User: The target is an N-acetyltransferase from Actinomycetes.

Target sequence: MTSQGTEESGTSDVSVTNDEAGQQYTASLDGESVGTAAYERSGDSIVFTHTVVEPAAEGRGVGSALVRHALDEAREQQLTVVPKCQFVAAYIERHPEYQDLTN

Starting antibody Fv: VH: QVHLVQSGSELKKPGASVKVSCKASGYTFTNLVIKWVRQAPGQGLEWMGWIDFDERKPAYAQGFTGRFVFSLDTSVDTAFLEISSLKTEDTGIYYCATEYFTDDESNPGGLKKHEVWGRGTLVTVSS VL: QSVLTQPPSASGTPGQSVNISCSGSSSIIGDNAVYWYQQLPGTAPKLLIYRNNNRPSGVPDRFSGSKSDTSASLAISGLRSEDEADYYCATQDRNTREMLFGGGTKLTVL

Reply: All structures and binding effects here are computed, not measured.

User: Numbering each chain sequentially, with H: for heavy, L: for light and target residues unprefixed, does the antibody bind better with H:p.Phe101Ala/L:p.Gln92Trp?

Reply: No, it is predicted to bind far worse. In CDR-H3, H:Phe101 lies against the target helix at Ala89, Ala90 and Glu93; alanine keeps only the backbone hydrogen bond to Gln86. Either L:92 residue touches Pro96, so the missing ring is the likelier cause.

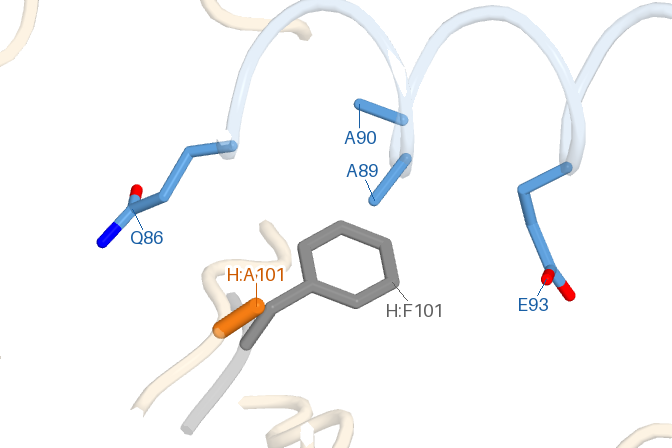
H:p.Phe101Ala beside Gln86, Ala89, Ala90 and Glu93, with the old side chain gray, the new orange and target residues blue. These views use one predicted model apiece and draw its polar contacts as dashes; the text follows the consensus of the predictions, so the two can differ.

User: Does the H:p.Tyr100Gly/H:p.Leu111Ser variant bind more tightly than the incumbent, the best design so far?

Reply: No, less tightly, by prediction. Glycine gives up a marginal Gln86 contact, while serine trades leucine's packing against Pro83 and Lys84 for hydrogen bonds to their backbone. Either mutation could be responsible.

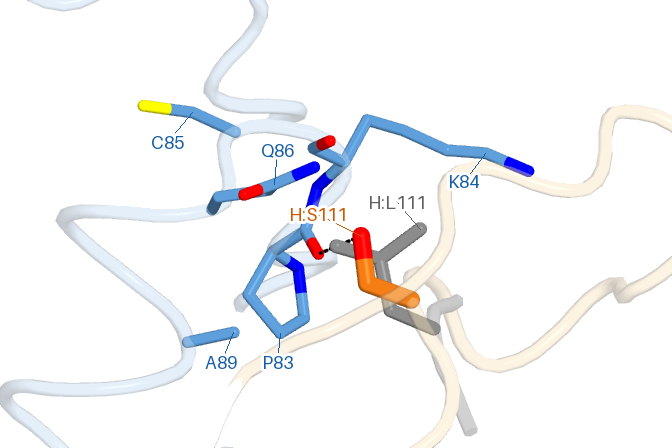
H:p.Leu111Ser near Pro83 and Lys84.

User: If we introduce H:p.Phe101Val, should we expect improvement?

Reply: No, expect a steep decline. Valine retains Gln86 and Ala89 but misses Ala90 and Glu93. Despite new contacts elsewhere, hydrophobicity without the ring's shape seems insufficient.

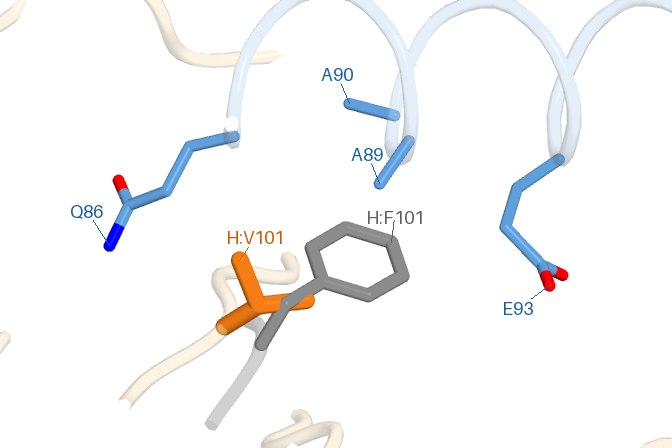
H:p.Phe101Val near Ala89, Ala90 and Glu93.

User: Is binding better with H:p.Val33Asp/H:p.Asp104Ser/H:p.Lys113Tyr/L:p.Gly30Arg?

Reply: No, the prediction is far worse. In the incumbent, H:Val33 touches Arg94, H:Lys113 forms a salt bridge with Glu93, and the other two lack stable contacts. The variant cannot be placed reliably, so contacts offer no explanation.

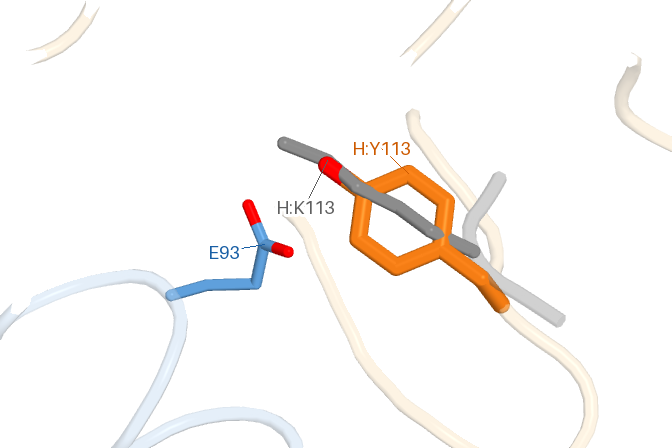
H:p.Lys113Tyr near Glu93, superposed on the earlier pose.

User: Does H:p.Glu99Leu bind more tightly than the incumbent?

Reply: Yes, it is predicted to, and becomes the incumbent. H:Glu99 in CDR-H3 holds a negative charge close to Glu93. Leucine keeps that contact and adds Ala90, although H:Asn31 loosens from Phe87. Relieved repulsion and nonpolar packing probably account for the gain.

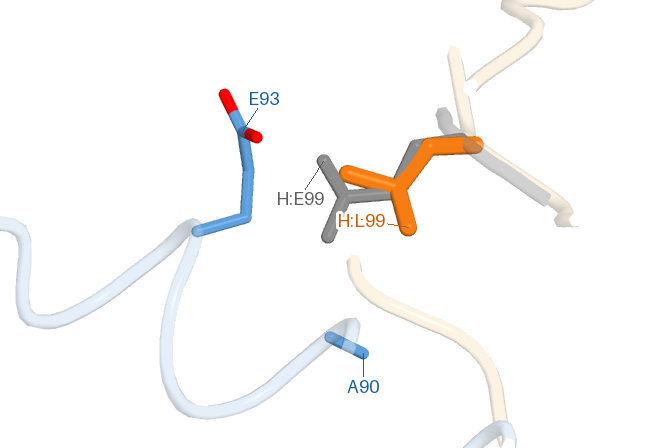
H:p.Glu99Leu beside Ala90 and Glu93.

User: Should we expect improvement from H:p.Thr30Lys/H:p.Phe101Thr/H:p.Pro108Ile/H:p.Leu111Glu?

Reply: No, expect a large decline. H:Lys30 gains a salt bridge to Glu58, and H:108 stays uninvolved. However, H:Thr101 keeps only its backbone bond, and H:Glu111 leaves Pro83, Lys84 and Gln86. Losing hydrophobic cover plausibly outweighs the new charge pair.

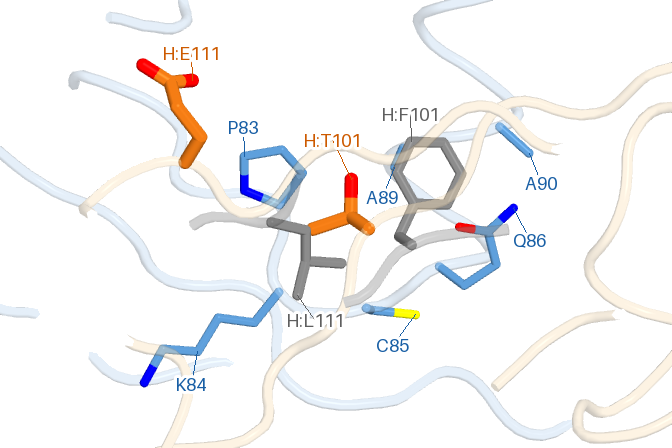
H:p.Phe101Thr/H:p.Leu111Glu along Pro83 to Ala90.

User: Does the antibody bind better with H:p.Glu55Leu/L:p.Arg51Thr?

Reply: No, far worse in the prediction. The incumbent's H:Glu55 (CDR-H2) rests against Ser64, and L:Arg51 (CDR-L2) against Gln99. No dependable pose emerges, and the mutations' effects cannot be separated.

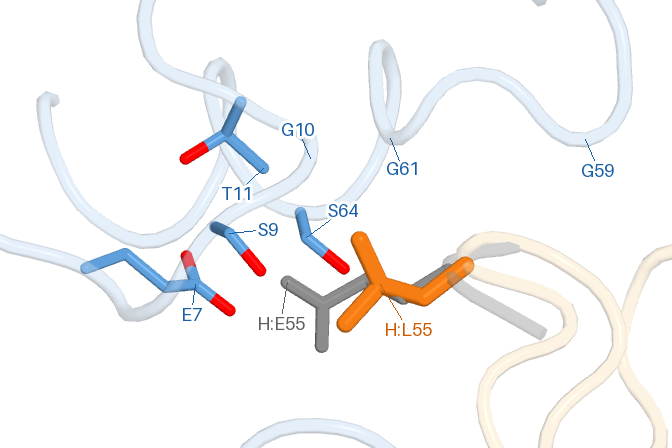
H:p.Glu55Leu near Thr11, Gly61 and Ser64.

User: Is H:p.Asn31Ile/H:p.Phe53Thr/H:p.Asp54Arg/L:p.Arg51Leu a tighter binder?

Reply: No, it is predicted to be much weaker, with an uncertain pose. H:Asn31 and H:Phe53 only graze the target, and L:Arg51 touches Gln99. H:Asp54, though, hydrogen-bonds to Arg60, Gly61, Gly63 and Ser64, where a loop enters a helix. Exposed backbone NH groups at helix starts suit a small carboxylate, making H:Arg54 the leading suspect.

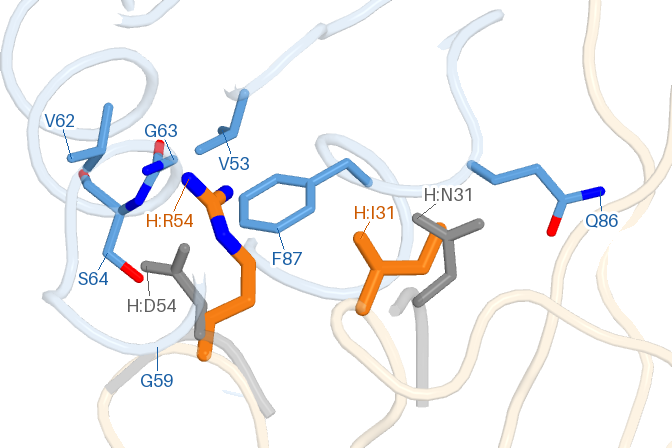
H:p.Asp54Arg/H:p.Asn31Ile near Gly63, Ser64 and Phe87, superposed on the earlier pose.

User: Should we expect H:p.Phe101Tyr to help?

Reply: No, expect a sharp decline. Tyrosine retains only Ala89, losing Gln86 and Ala90, and H:Leu99 also leaves Ala90. The added hydroxyl apparently disturbs a close fit.

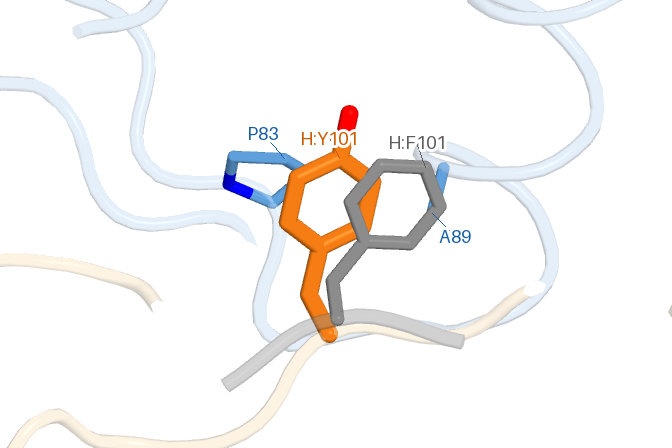
H:p.Phe101Tyr near Pro83 and Ala89, with the old binder superposed on the new pose.

User: Is binding better with H:p.Glu55Ser?

Reply: No, predicted binding is far worse. Serine loses Ser64 and merely brushes Gly59 and Gly61. Further away, the H:Leu99–Ala90 contact and the L:Tyr35–Glu93 hydrogen bond disappear, suggesting that glutamate helps seat the whole antibody.

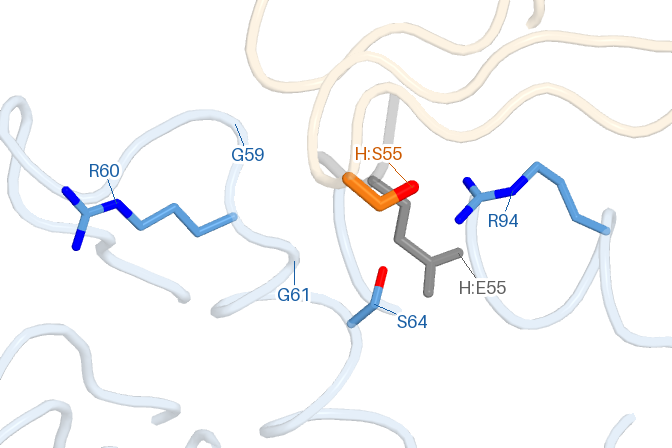
H:p.Glu55Ser near Gly59, Gly61 and Ser64.

User: Does H:p.Trp50Asp/H:p.Asp54Phe/H:p.Arg56Ser/H:p.Lys113Arg bind more tightly?

Reply: No, far less tightly, as modelled. H:Asp50 replaces packing against Arg94 with a salt bridge, and H:Arg113 preserves the Glu93 pairing. But H:Ser56 loses Gly59, and H:Phe54 touches only Phe87. Losing aspartate's hydrogen-bond network probably costs most.

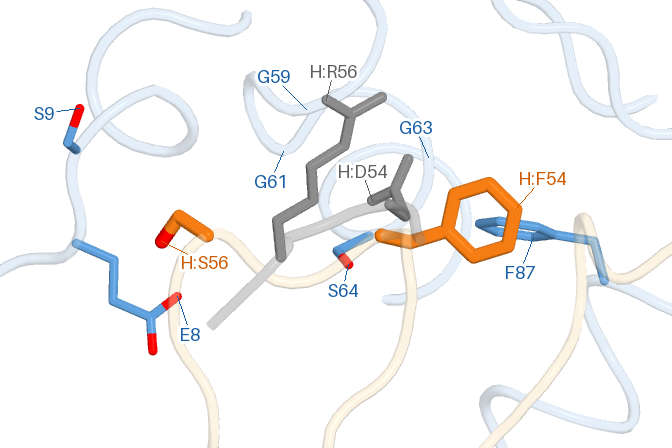
H:p.Asp54Phe/H:p.Arg56Ser near Gly59, Ser64 and Phe87.

User: With H:p.Leu99Lys/H:p.Glu105Ser/H:p.His114Lys/L:p.Glu98Asp, should we expect improvement?

Reply: No, expect a large drop, with no trustworthy pose. Of the replaced residues, only H:Leu99 steadily contacts the target, at Ala90 and Glu93. Lysine might seem a partner for Glu93, but this spot may prefer an uncharged side chain; the accompanying mutations leave that open.

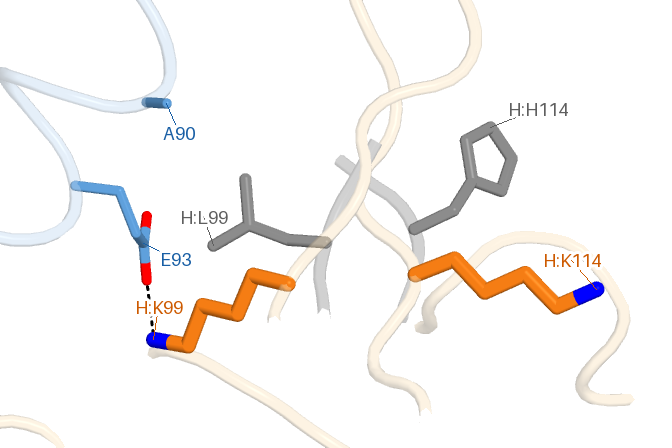
H:p.Leu99Lys/H:p.His114Lys near Ala90 and Glu93.

User: Does the antibody bind better with H:p.Phe101Trp/L:p.Arg94Leu?

Reply: No, it is predicted to bind worse. Tryptophan covers Ala89, Ala90 and Glu93, and L:Leu94 meets Pro96, which arginine only skims. Yet H:Leu99 loses Ala90, and H:Lys113 and L:Tyr35 lose contacts with Glu93, so the larger ring may crowd its neighbours.

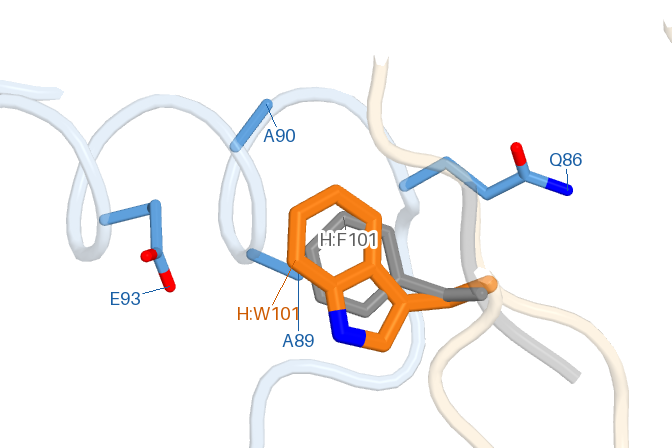
H:p.Phe101Trp beside Ala89, Ala90 and Glu93.

User: Does H:p.Asn31Arg/H:p.Asp52Gly/L:p.Tyr35Leu/L:p.Asp93Ser bind more tightly?

Reply: No, about as tightly, in a different predicted pose. H:Arg31 gains a salt bridge to Glu93, while H:Gly52 forfeits one to Arg94. L:Leu35 exchanges the Glu93 hydrogen bond for contact with Asn103, and L:93 stays peripheral. Gains and losses may cancel, and the incumbent stays.

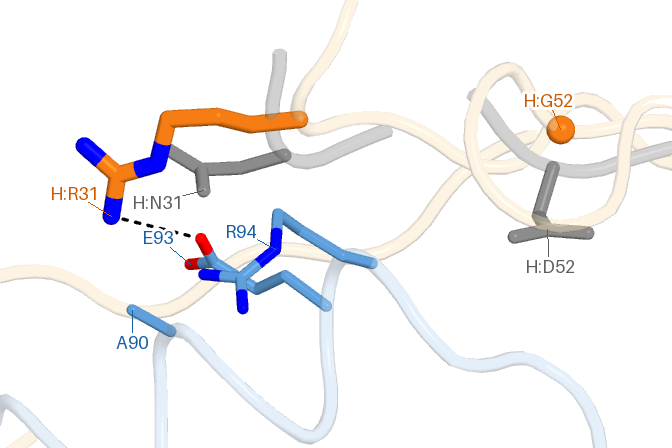
H:p.Asn31Arg/H:p.Asp52Gly near Glu93 and Arg94, with the old binder superposed on the new pose.

User: Should we expect improvement from H:p.Lys113Phe/L:p.Gln92Ile?

Reply: Yes, improvement is expected, making this the incumbent. H:Phe113 gives up the salt bridge but still lies against Glu93, perhaps covering its aliphatic stem. L:Ile92 in CDR-L3 touches Pro96 as glutamine does. Neither mutation is tested alone, but that salt bridge looks dispensable.

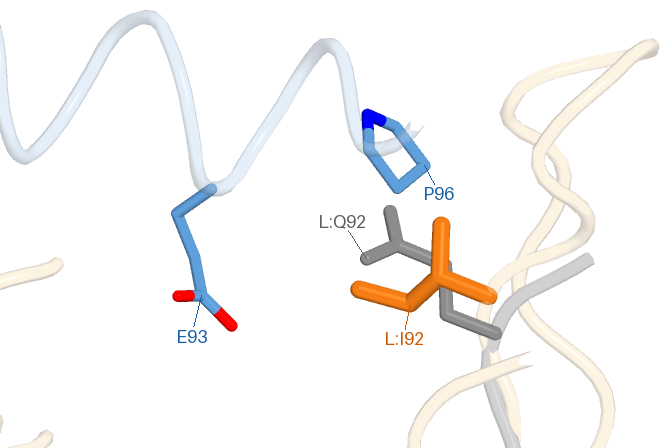
L:p.Gln92Ile near Glu93 and Pro96.

User: Is binding better with H:p.Val33Glu/H:p.Trp50Asp/L:p.Asn54Lys/L:p.Ile92Gln?

Reply: Yes, it is predicted to be better, and all four carry forward. H:Glu33 keeps contact with Arg94, the restored L:Gln92 keeps Pro96, and neither H:Asp50 nor L:Lys54 steadily touches the target. Elsewhere, H:Glu55 gains a salt bridge to Arg68 and H:Asn31 a backbone hydrogen bond to Arg94, while H:Asp52 loses its Arg94 pairing. Extra negative charge may suit Arg94, but no single mutation can be credited.

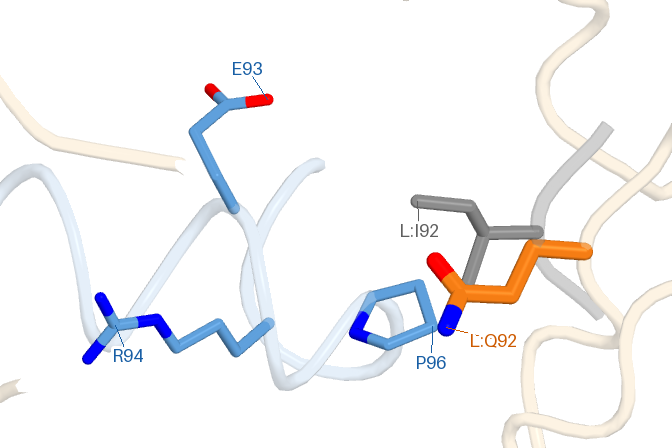
L:p.Ile92Gln near Glu93, Arg94 and Pro96.

User: Does H:p.Thr102Leu/H:p.Asp103Trp/H:p.Gly109Asn/H:p.Leu111Tyr bind more tightly?

Reply: No, much less tightly, by prediction. H:Trp103 trades a hydrogen bond to Gln86 for contact with Val82 and Lys84, and H:Tyr111 shifts from Lys84 and Gln86 to Pro83. H:102 and H:109 lose faint contacts. The added bulk may pull CDR-H3 off Gln86.

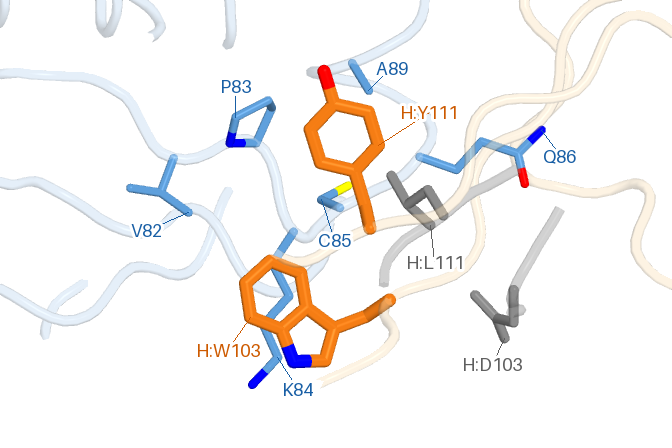
H:p.Leu111Tyr/H:p.Asp103Trp near Val82, Pro83, Lys84 and Gln86.

User: Which design is best overall?

Reply: The one carrying H:p.Val33Glu/H:p.Trp50Asp/H:p.Glu99Leu/H:p.Lys113Phe/L:p.Asn54Lys, which is predicted to bind far better than the start, with a confidently modelled interface.

Final sequences: VH: QVHLVQSGSELKKPGASVKVSCKASGYTFTNLEIKWVRQAPGQGLEWMGDIDFDERKPAYAQGFTGRFVFSLDTSVDTAFLEISSLKTEDTGIYYCATLYFTDDESNPGGLKFHEVWGRGTLVTVSS VL: QSVLTQPPSASGTPGQSVNISCSGSSSIIGDNAVYWYQQLPGTAPKLLIYRNNKRPSGVPDRFSGSKSDTSASLAISGLRSEDEADYYCATQDRNTREMLFGGGTKLTVL

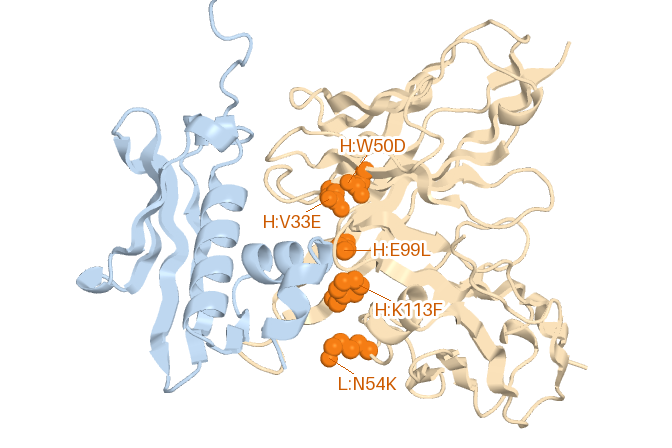
The final complex, with the target pale blue, the binder pale orange and side chains differing from the start as orange spheres.

User: What does this target want from a binder?

Reply: The predictions favor two anchors. One is acidic: H:Asp54 hydrogen-bonding along Arg60 to Ser64, with H:Glu55 reaching Ser64 and Arg68. The other is hydrophobic: H:Leu99, H:Phe101 and H:Phe113 covering the helix from Gln86 to Arg94, flanked by H:Leu111 at Lys84 and H:Asp103 at Gln86. Around them, H:Glu33 meets Arg94, L:Arg51 pairs with Glu93, and CDR-L3 holds the Pro96 region. The best-isolated preferences are leucine over glutamate at H:99, glutamate over serine at H:55, and phenylalanine over valine or tyrosine at H:101. Avoid negative charge beside Glu93 and, on evidence from combined mutations only, bulky residues at H:54 and replacement of H:Leu111.